User: The target is a DUF2141 domain-containing protein from Brumimicrobium: MKSLILILFTTFGLSNQSTLFAQETFDVKVIVTNINSQKGKVRLGIFNSSKTFLDQGKEYKTYSESPDGKTLTFYLNDFTKGEYAISLYHDINSDNKCNLSFLLRPSEPYGFSNNVKLKLFKPDFEDCKVLVDGDKTVRIELVE
The starting binder is an antibody Fv: VH: QVQLQQSGADLVRPGASVKLSCTASGFDITKKSLHWVKQRPEQGLEWIGRIHAKDGDTKYAPKFQDKATLTADTSSNTAYLQLSSLTSEDTAVYYCGRSDGKGSWGQGTTLTVSS VL: DIVMTQSQKLMSTSVGDRVSITCKASQIVYKLLAWYQQKPGQSPKPLIYLASTRLTGVPDRFTGSGSGTDFTLTINNVQSDDLADYFCLQVYSNTDTFGAGTKLELK
What does the site look like?

Model: Target Phe121 sits among VH His35, VH Trp105 and VL Leu89, Val91 and Asp96, while target Leu120 meets VL Tyr36, Pro46 and Tyr49. VH Arg50 and Lys54 form salt bridges with target Asp124 and Glu126, respectively. Numbering is sequential along each chain, and the starting Fv is our first reference. All structures and binding effects here are computed from modelled interfaces, not measured.

User: Estimate whether VH His52Phe/VL Asn94Ser improves, impairs or maintains binding.

Model: It likely impairs predicted binding. In CDR-H2, Phe52 lies against target Asp124 and Glu126 as histidine does, but offers those acids no polar partner. In CDR-L3, the shorter Ser94 only grazes target Asp55. Either could be responsible.

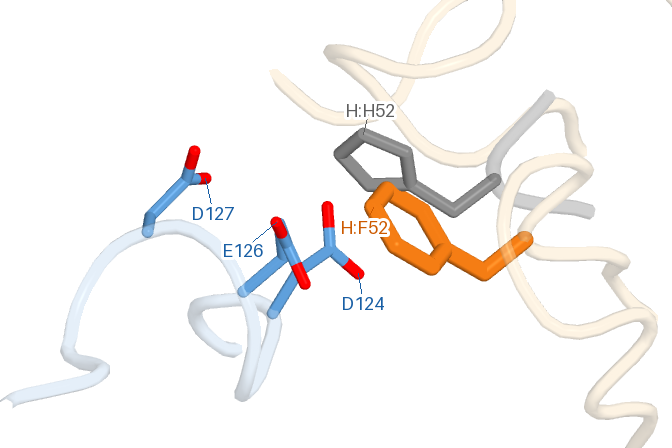
VH His52Phe near target Asp124 and Glu126, with the old side chain gray, the new one orange and target residues blue. Only one of the repeated predictions is pictured each time, with dashes for its possible hydrogen bonds; the text counts only contacts that most of the models share.

User: Does VH Asp57Asn/VL Tyr49Ala improve complementarity?

Model: No, predicted binding worsens. VH Asn57 loses aspartate's hydrogen bond to target Ser50. In the VL framework, Ala49 still touches target Leu120 but cannot reach Lys119 as the ring does.

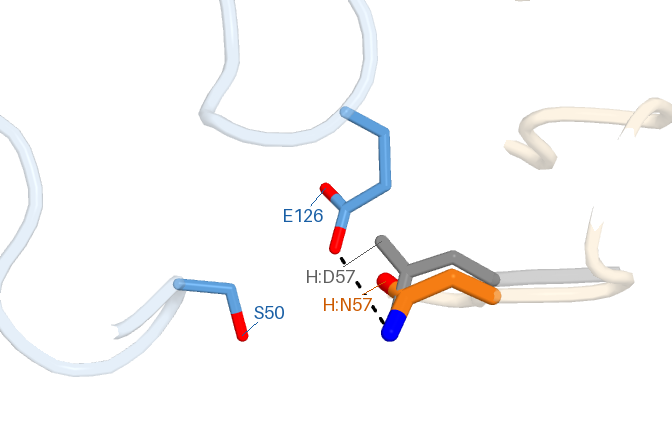
VH Asp57Asn near target Ser50 and Glu126, with the old binder laid onto the new pose.

User: Which way does binding move with VH Ser99Phe/VL Leu32Met/VL Leu89Val?

Model: Downward, in the prediction. VL Met32 adds contact with target Lys122, but VL Val89 and VH Trp105 lose target Phe121. In CDR-H3, Phe99 touches that ring but gives up a backbone hydrogen bond to the residue, suggesting a disturbed pocket.

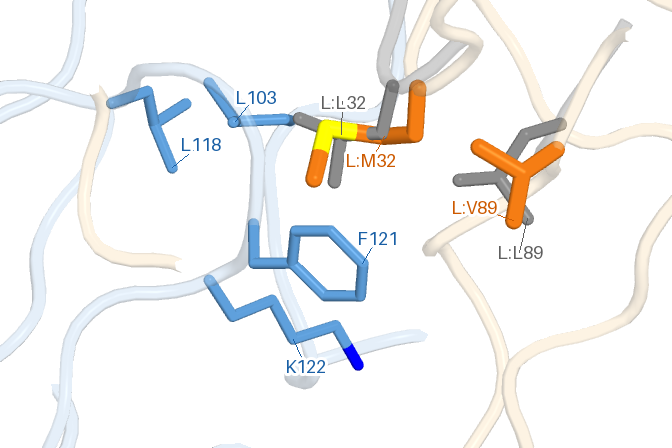
VL Leu32Met and Leu89Val with target Leu118, Phe121 and Lys122.

User: Classify VH Gly101Ser/VL Tyr49His as affinity-enhancing, affinity-reducing or neutral.

Model: Strongly affinity-reducing, as modelled. In the reference, VH Gly101 skims target Leu120 and VL Tyr49 covers Lys119 and Leu120. The candidate has no reliable placement, so contacts cannot explain the drop.

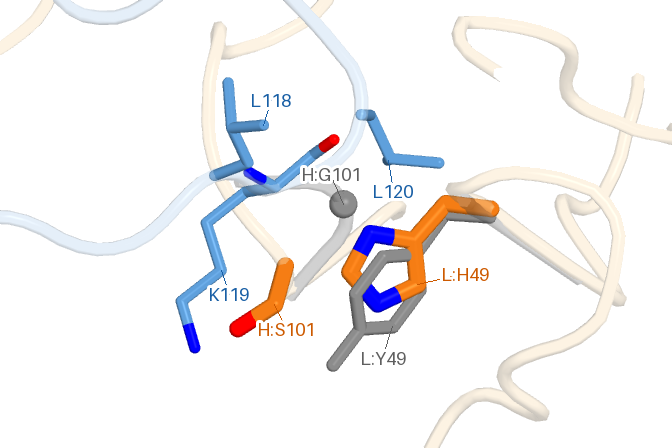
VL Tyr49His and VH Gly101Ser beside target Leu118, Lys119 and Leu120.

User: What would you expect from VH Ser33Arg/VL Tyr49Phe/VL Tyr92Trp?

Model: Expect weaker binding. In CDR-H1, Arg33 gains a salt bridge to target Asp124, but VH His52 loses both its target acids, perhaps displaced by the longer side chain. VL Phe49 adds target Leu118, while VL Trp92 forfeits tyrosine's hydrogen bond to target Gln56.

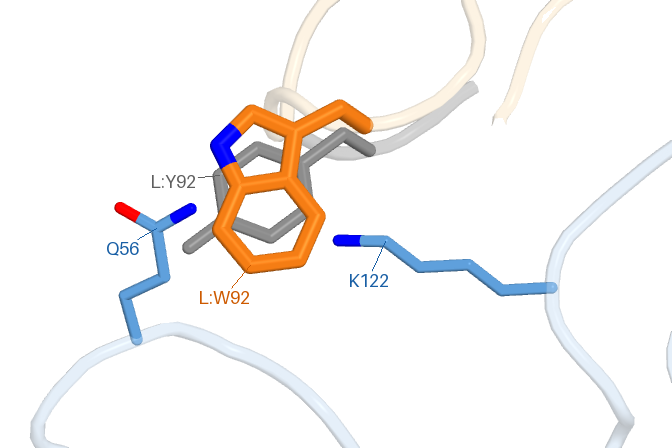
VL Tyr92Trp with target Gln56 and Lys122.

User: Does VH Ser99Tyr/VL Lys31Leu tend to improve or spoil binding?

Model: It is predicted to spoil it badly. VH Ser99 normally shares a backbone hydrogen bond with target Phe121, and VL Lys31 rests against target Ser107 and Tyr110. Tyrosine may crowd the pocket, but the candidate's position is too uncertain to tell.

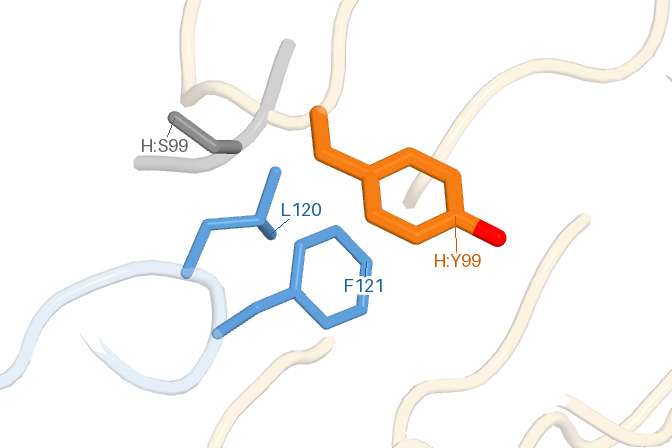
VH Ser99Tyr near target Leu120 and Phe121.

User: What is your estimate for VH Asp57Val/VL Tyr30Gly?

Model: It likely improves predicted binding, and becomes the reference. VH Val57 trades a hydrogen bond for packing against target Ser50 and Lys51, while VH Asp55 takes over bonding to Ser50. Neither residue at VL 30, in CDR-L1, touches the target steadily, so any contribution there is probably indirect.

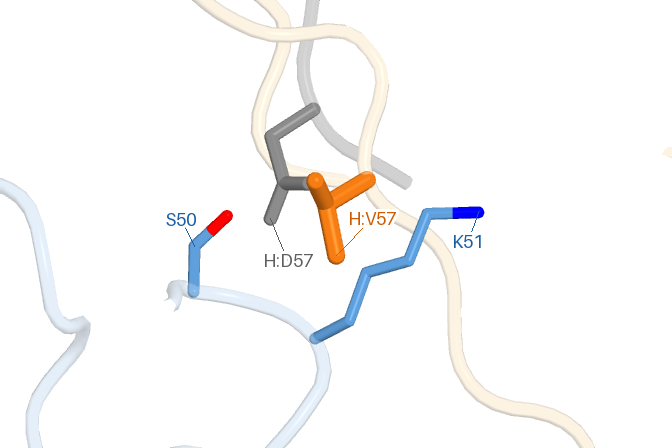
VH Asp57Val beside target Ser50 and Lys51.

User: Does VH His52Asn/VH Val57Asp/VL Asn94Ser make a better fit?

Model: No, modelled binding worsens. VH Asn52 loses histidine's contact with target Asp124 and Glu126, only brushing the latter. The restored VH Asp57 keeps target Lys51 but loses Ser50, and VL Ser94 remains marginal. A looser CDR-H2 may be the cost.

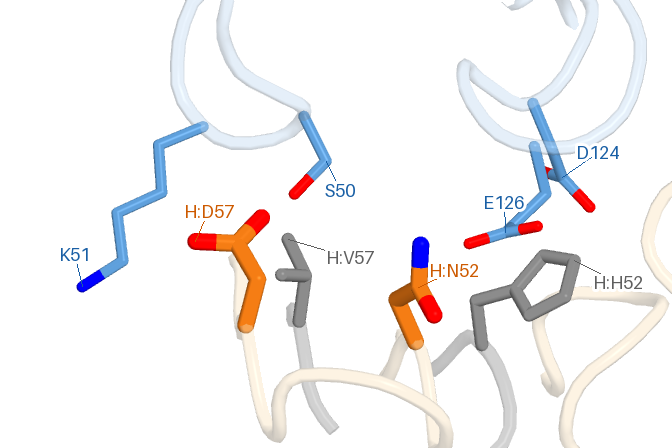
VH Val57Asp and His52Asn with target Ser50, Lys51, Asp124 and Glu126.

User: Indicate the direction of any change with VH Val57Leu/VL Asp96Trp.

Model: Sharply downward, by prediction. Both mutations add bulk at existing contacts, VH 57 against target Ser50 and Lys51, and VL 96 against target Phe121. Crowding is plausible, but no dependable arrangement emerges to confirm it.

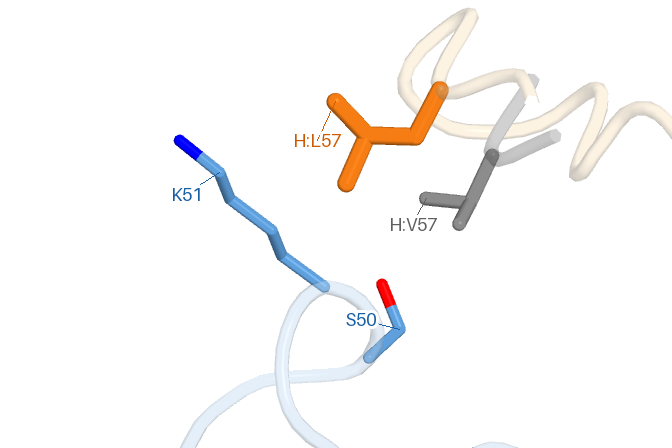
VH Val57Leu near target Ser50 and Lys51.

User: How would you classify VH Asp55Ala/VH Asp100Met?

Model: Affinity-reducing, as computed. VH Ala55 removes a repulsion with target Glu126 but also the hydrogen bond to Ser50, and VH Val57 loses its contacts. VH Met100 adds target Leu120 to its Lys119 contact, apparently without compensating.

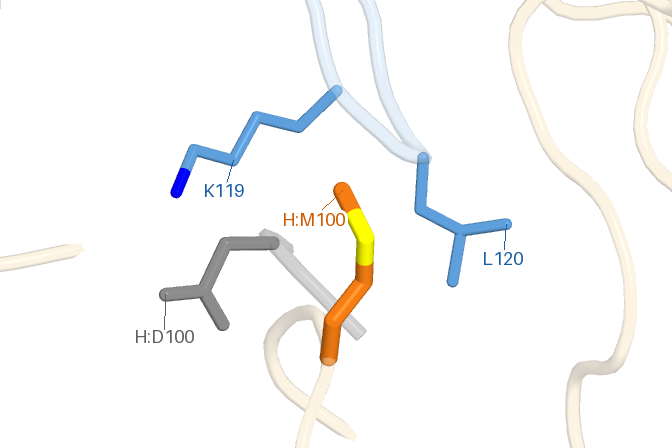
VH Asp100Met near target Lys119 and Leu120, with the old binder laid onto the new pose.

User: What should I expect with VH Gly101Glu/VL Asp96Leu?

Model: Expect stronger binding, so this becomes the reference. VL Leu96 replaces a charge against target Phe121 with a hydrophobic surface, which should suit the ring. VH Glu101 brings an acid near target Lys119, though it scarcely makes contact. Together they prevail despite VH Ser99 losing its backbone hydrogen bond.

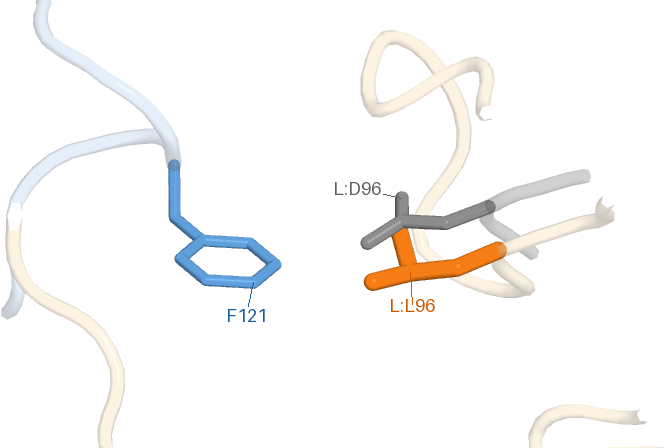
VL Asp96Leu against target Phe121.

User: Does VH Arg98Gln/VL Tyr49Asn/VL Asn94Arg help or harm binding?

Model: The prediction is substantial harm. VL Asn49 gains hydrogen bonds to the target backbone at Lys119 and Leu120, and VL Arg94 turns a hydrogen bond with target Asp55 into a salt bridge. However, VH Lys32 loses its bridge to target Asp127, and VH Ser33 its backbone bond to Asp124. VH 98 hardly meets the target either way, so removing arginine might act through loop shape.

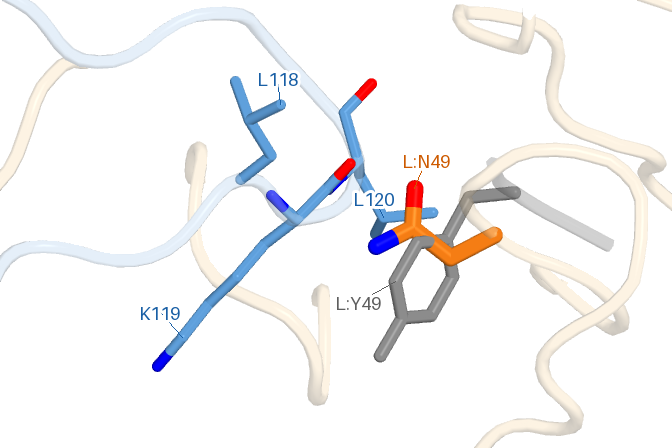
VL Tyr49Asn with target Leu118, Lys119 and Leu120.

User: Estimate the effect of VH His35Phe/VH His52Asp/VL Asn94Lys.

Model: It likely improves modelled binding, and is carried forward as the reference. VH Phe35 gives target Phe121 a less polar neighbor. VL Lys94 forms a salt bridge with target Asp55 and hydrogen-bonds to the backbone of Lys51 and Phe53. VH Asp52 sits near the like-charged target Asp124, so it may be tolerated rather than helpful.

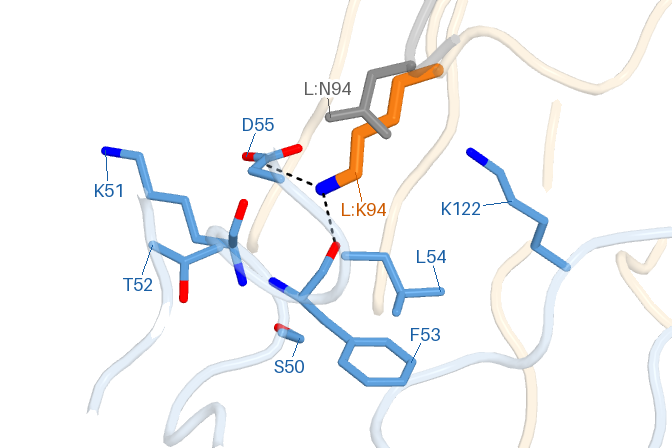
VL Asn94Lys among target Lys51, Phe53 and Asp55.

User: Is complementarity better with VH Gly103Gln/VL Tyr92Lys?

Model: No, predicted binding worsens. VH Gln103 gains contact with target Leu120 and Phe121. VL Lys92 keeps the backbone hydrogen bond to target Lys122 but loses tyrosine's contacts with Leu103 and Leu104, a greasy patch probably better served by a ring.

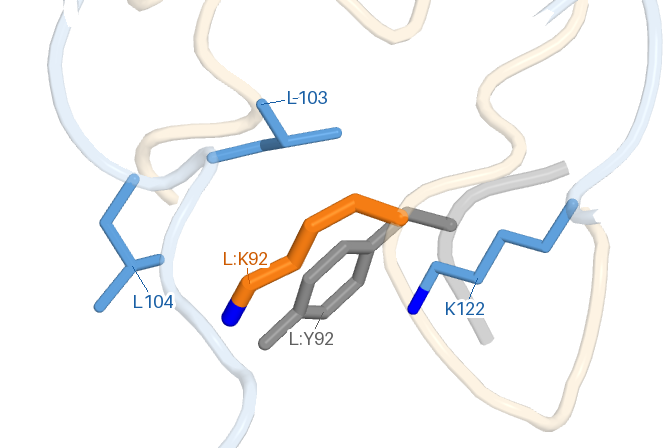
VL Tyr92Lys with target Leu103, Leu104 and Lys122.

User: In which direction does VH Ser99Gly/VL Gly30Tyr/VL Leu96Val shift binding?

Model: Downward, in the model. VH Gly99 nearly loses target Phe121, though the smaller VL Val96 still reaches it. The restored VL Tyr30 meets target Pro106, while VL Leu32 and Tyr92 lose target Leu103, hinting that glycine leaves room for that patch.

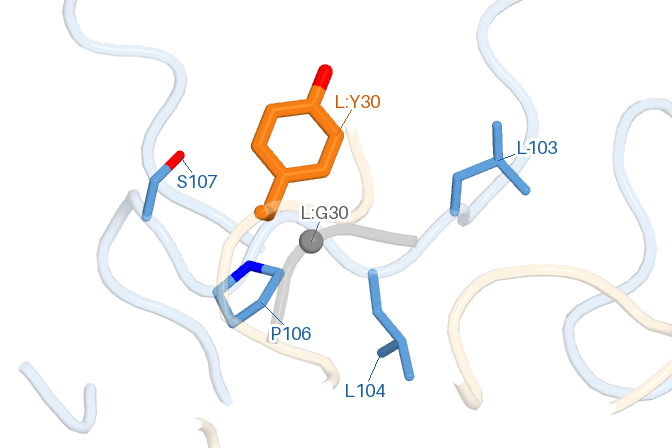
VL Gly30Tyr near target Leu103, Leu104 and Pro106.

User: Is VH Phe35Leu/VL Leu96Asn enhancing, reducing or neutral?

Model: It is predicted to reduce affinity. VH Leu35 still contacts target Phe121 and VL Leu89 joins in, but polar VL Asn96 only skims the ring. The pocket probably becomes less snug and less hydrophobic.

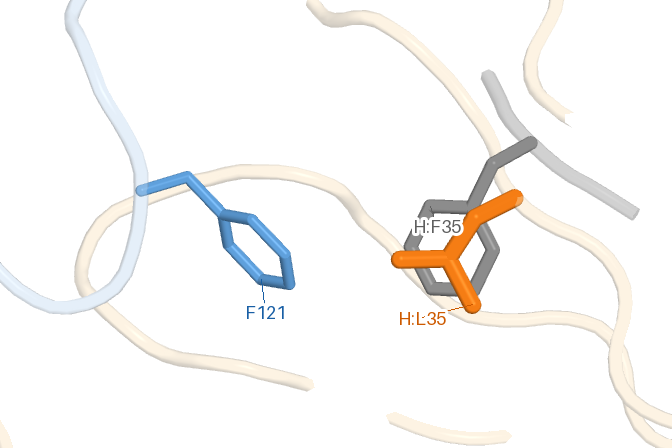
VH Phe35Leu beside target Phe121.

User: Which design is best overall, and what does this target want?

Model: The best carries VH His35Phe/His52Asp/Asp57Val/Gly101Glu and VL Tyr30Gly/Asn94Lys/Asp96Leu. Its predicted binding is far better than the start's, with a confidently modelled interface.
Its sequence is: VH: QVQLQQSGADLVRPGASVKLSCTASGFDITKKSLFWVKQRPEQGLEWIGRIDAKDGVTKYAPKFQDKATLTADTSSNTAYLQLSSLTSEDTAVYYCGRSDEKGSWGQGTTLTVSS VL: DIVMTQSQKLMSTSVGDRVSITCKASQIVGKLLAWYQQKPGQSPKPLIYLASTRLTGVPDRFTGSGSGTDFTLTINNVQSDDLADYFCLQVYSKTLTFGAGTKLELK

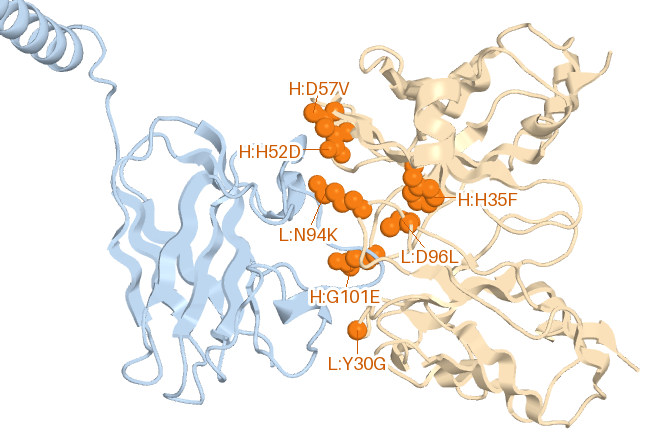
The final complex, with the target pale blue, the binder pale orange and side chains differing from the start as orange spheres.

The predictions favor a hydrophobic pocket for target Phe121, lined by VH Phe35, VL Val91 and VL Leu96, with small VH Ser99 alongside. They favor VL Tyr49 over target Lys119 and Leu120, and VL Tyr92 on target Leu103 and Leu104, with glycine at VL 30.

Around that core, they favor complementary charges: VH Lys32, Arg50 and Lys54 for target Asp124, Glu126 and Asp127, VL Lys94 for target Asp55, and VH Glu101 for target Lys119. VH Asp55 and Val57 hold target Ser50 and Lys51.

They disfavor aromatic bulk at VH 99, tryptophan or polar residues at VL 96, and replacing either VL tyrosine. Because mutations always come in groups, these preferences for single positions remain inferences.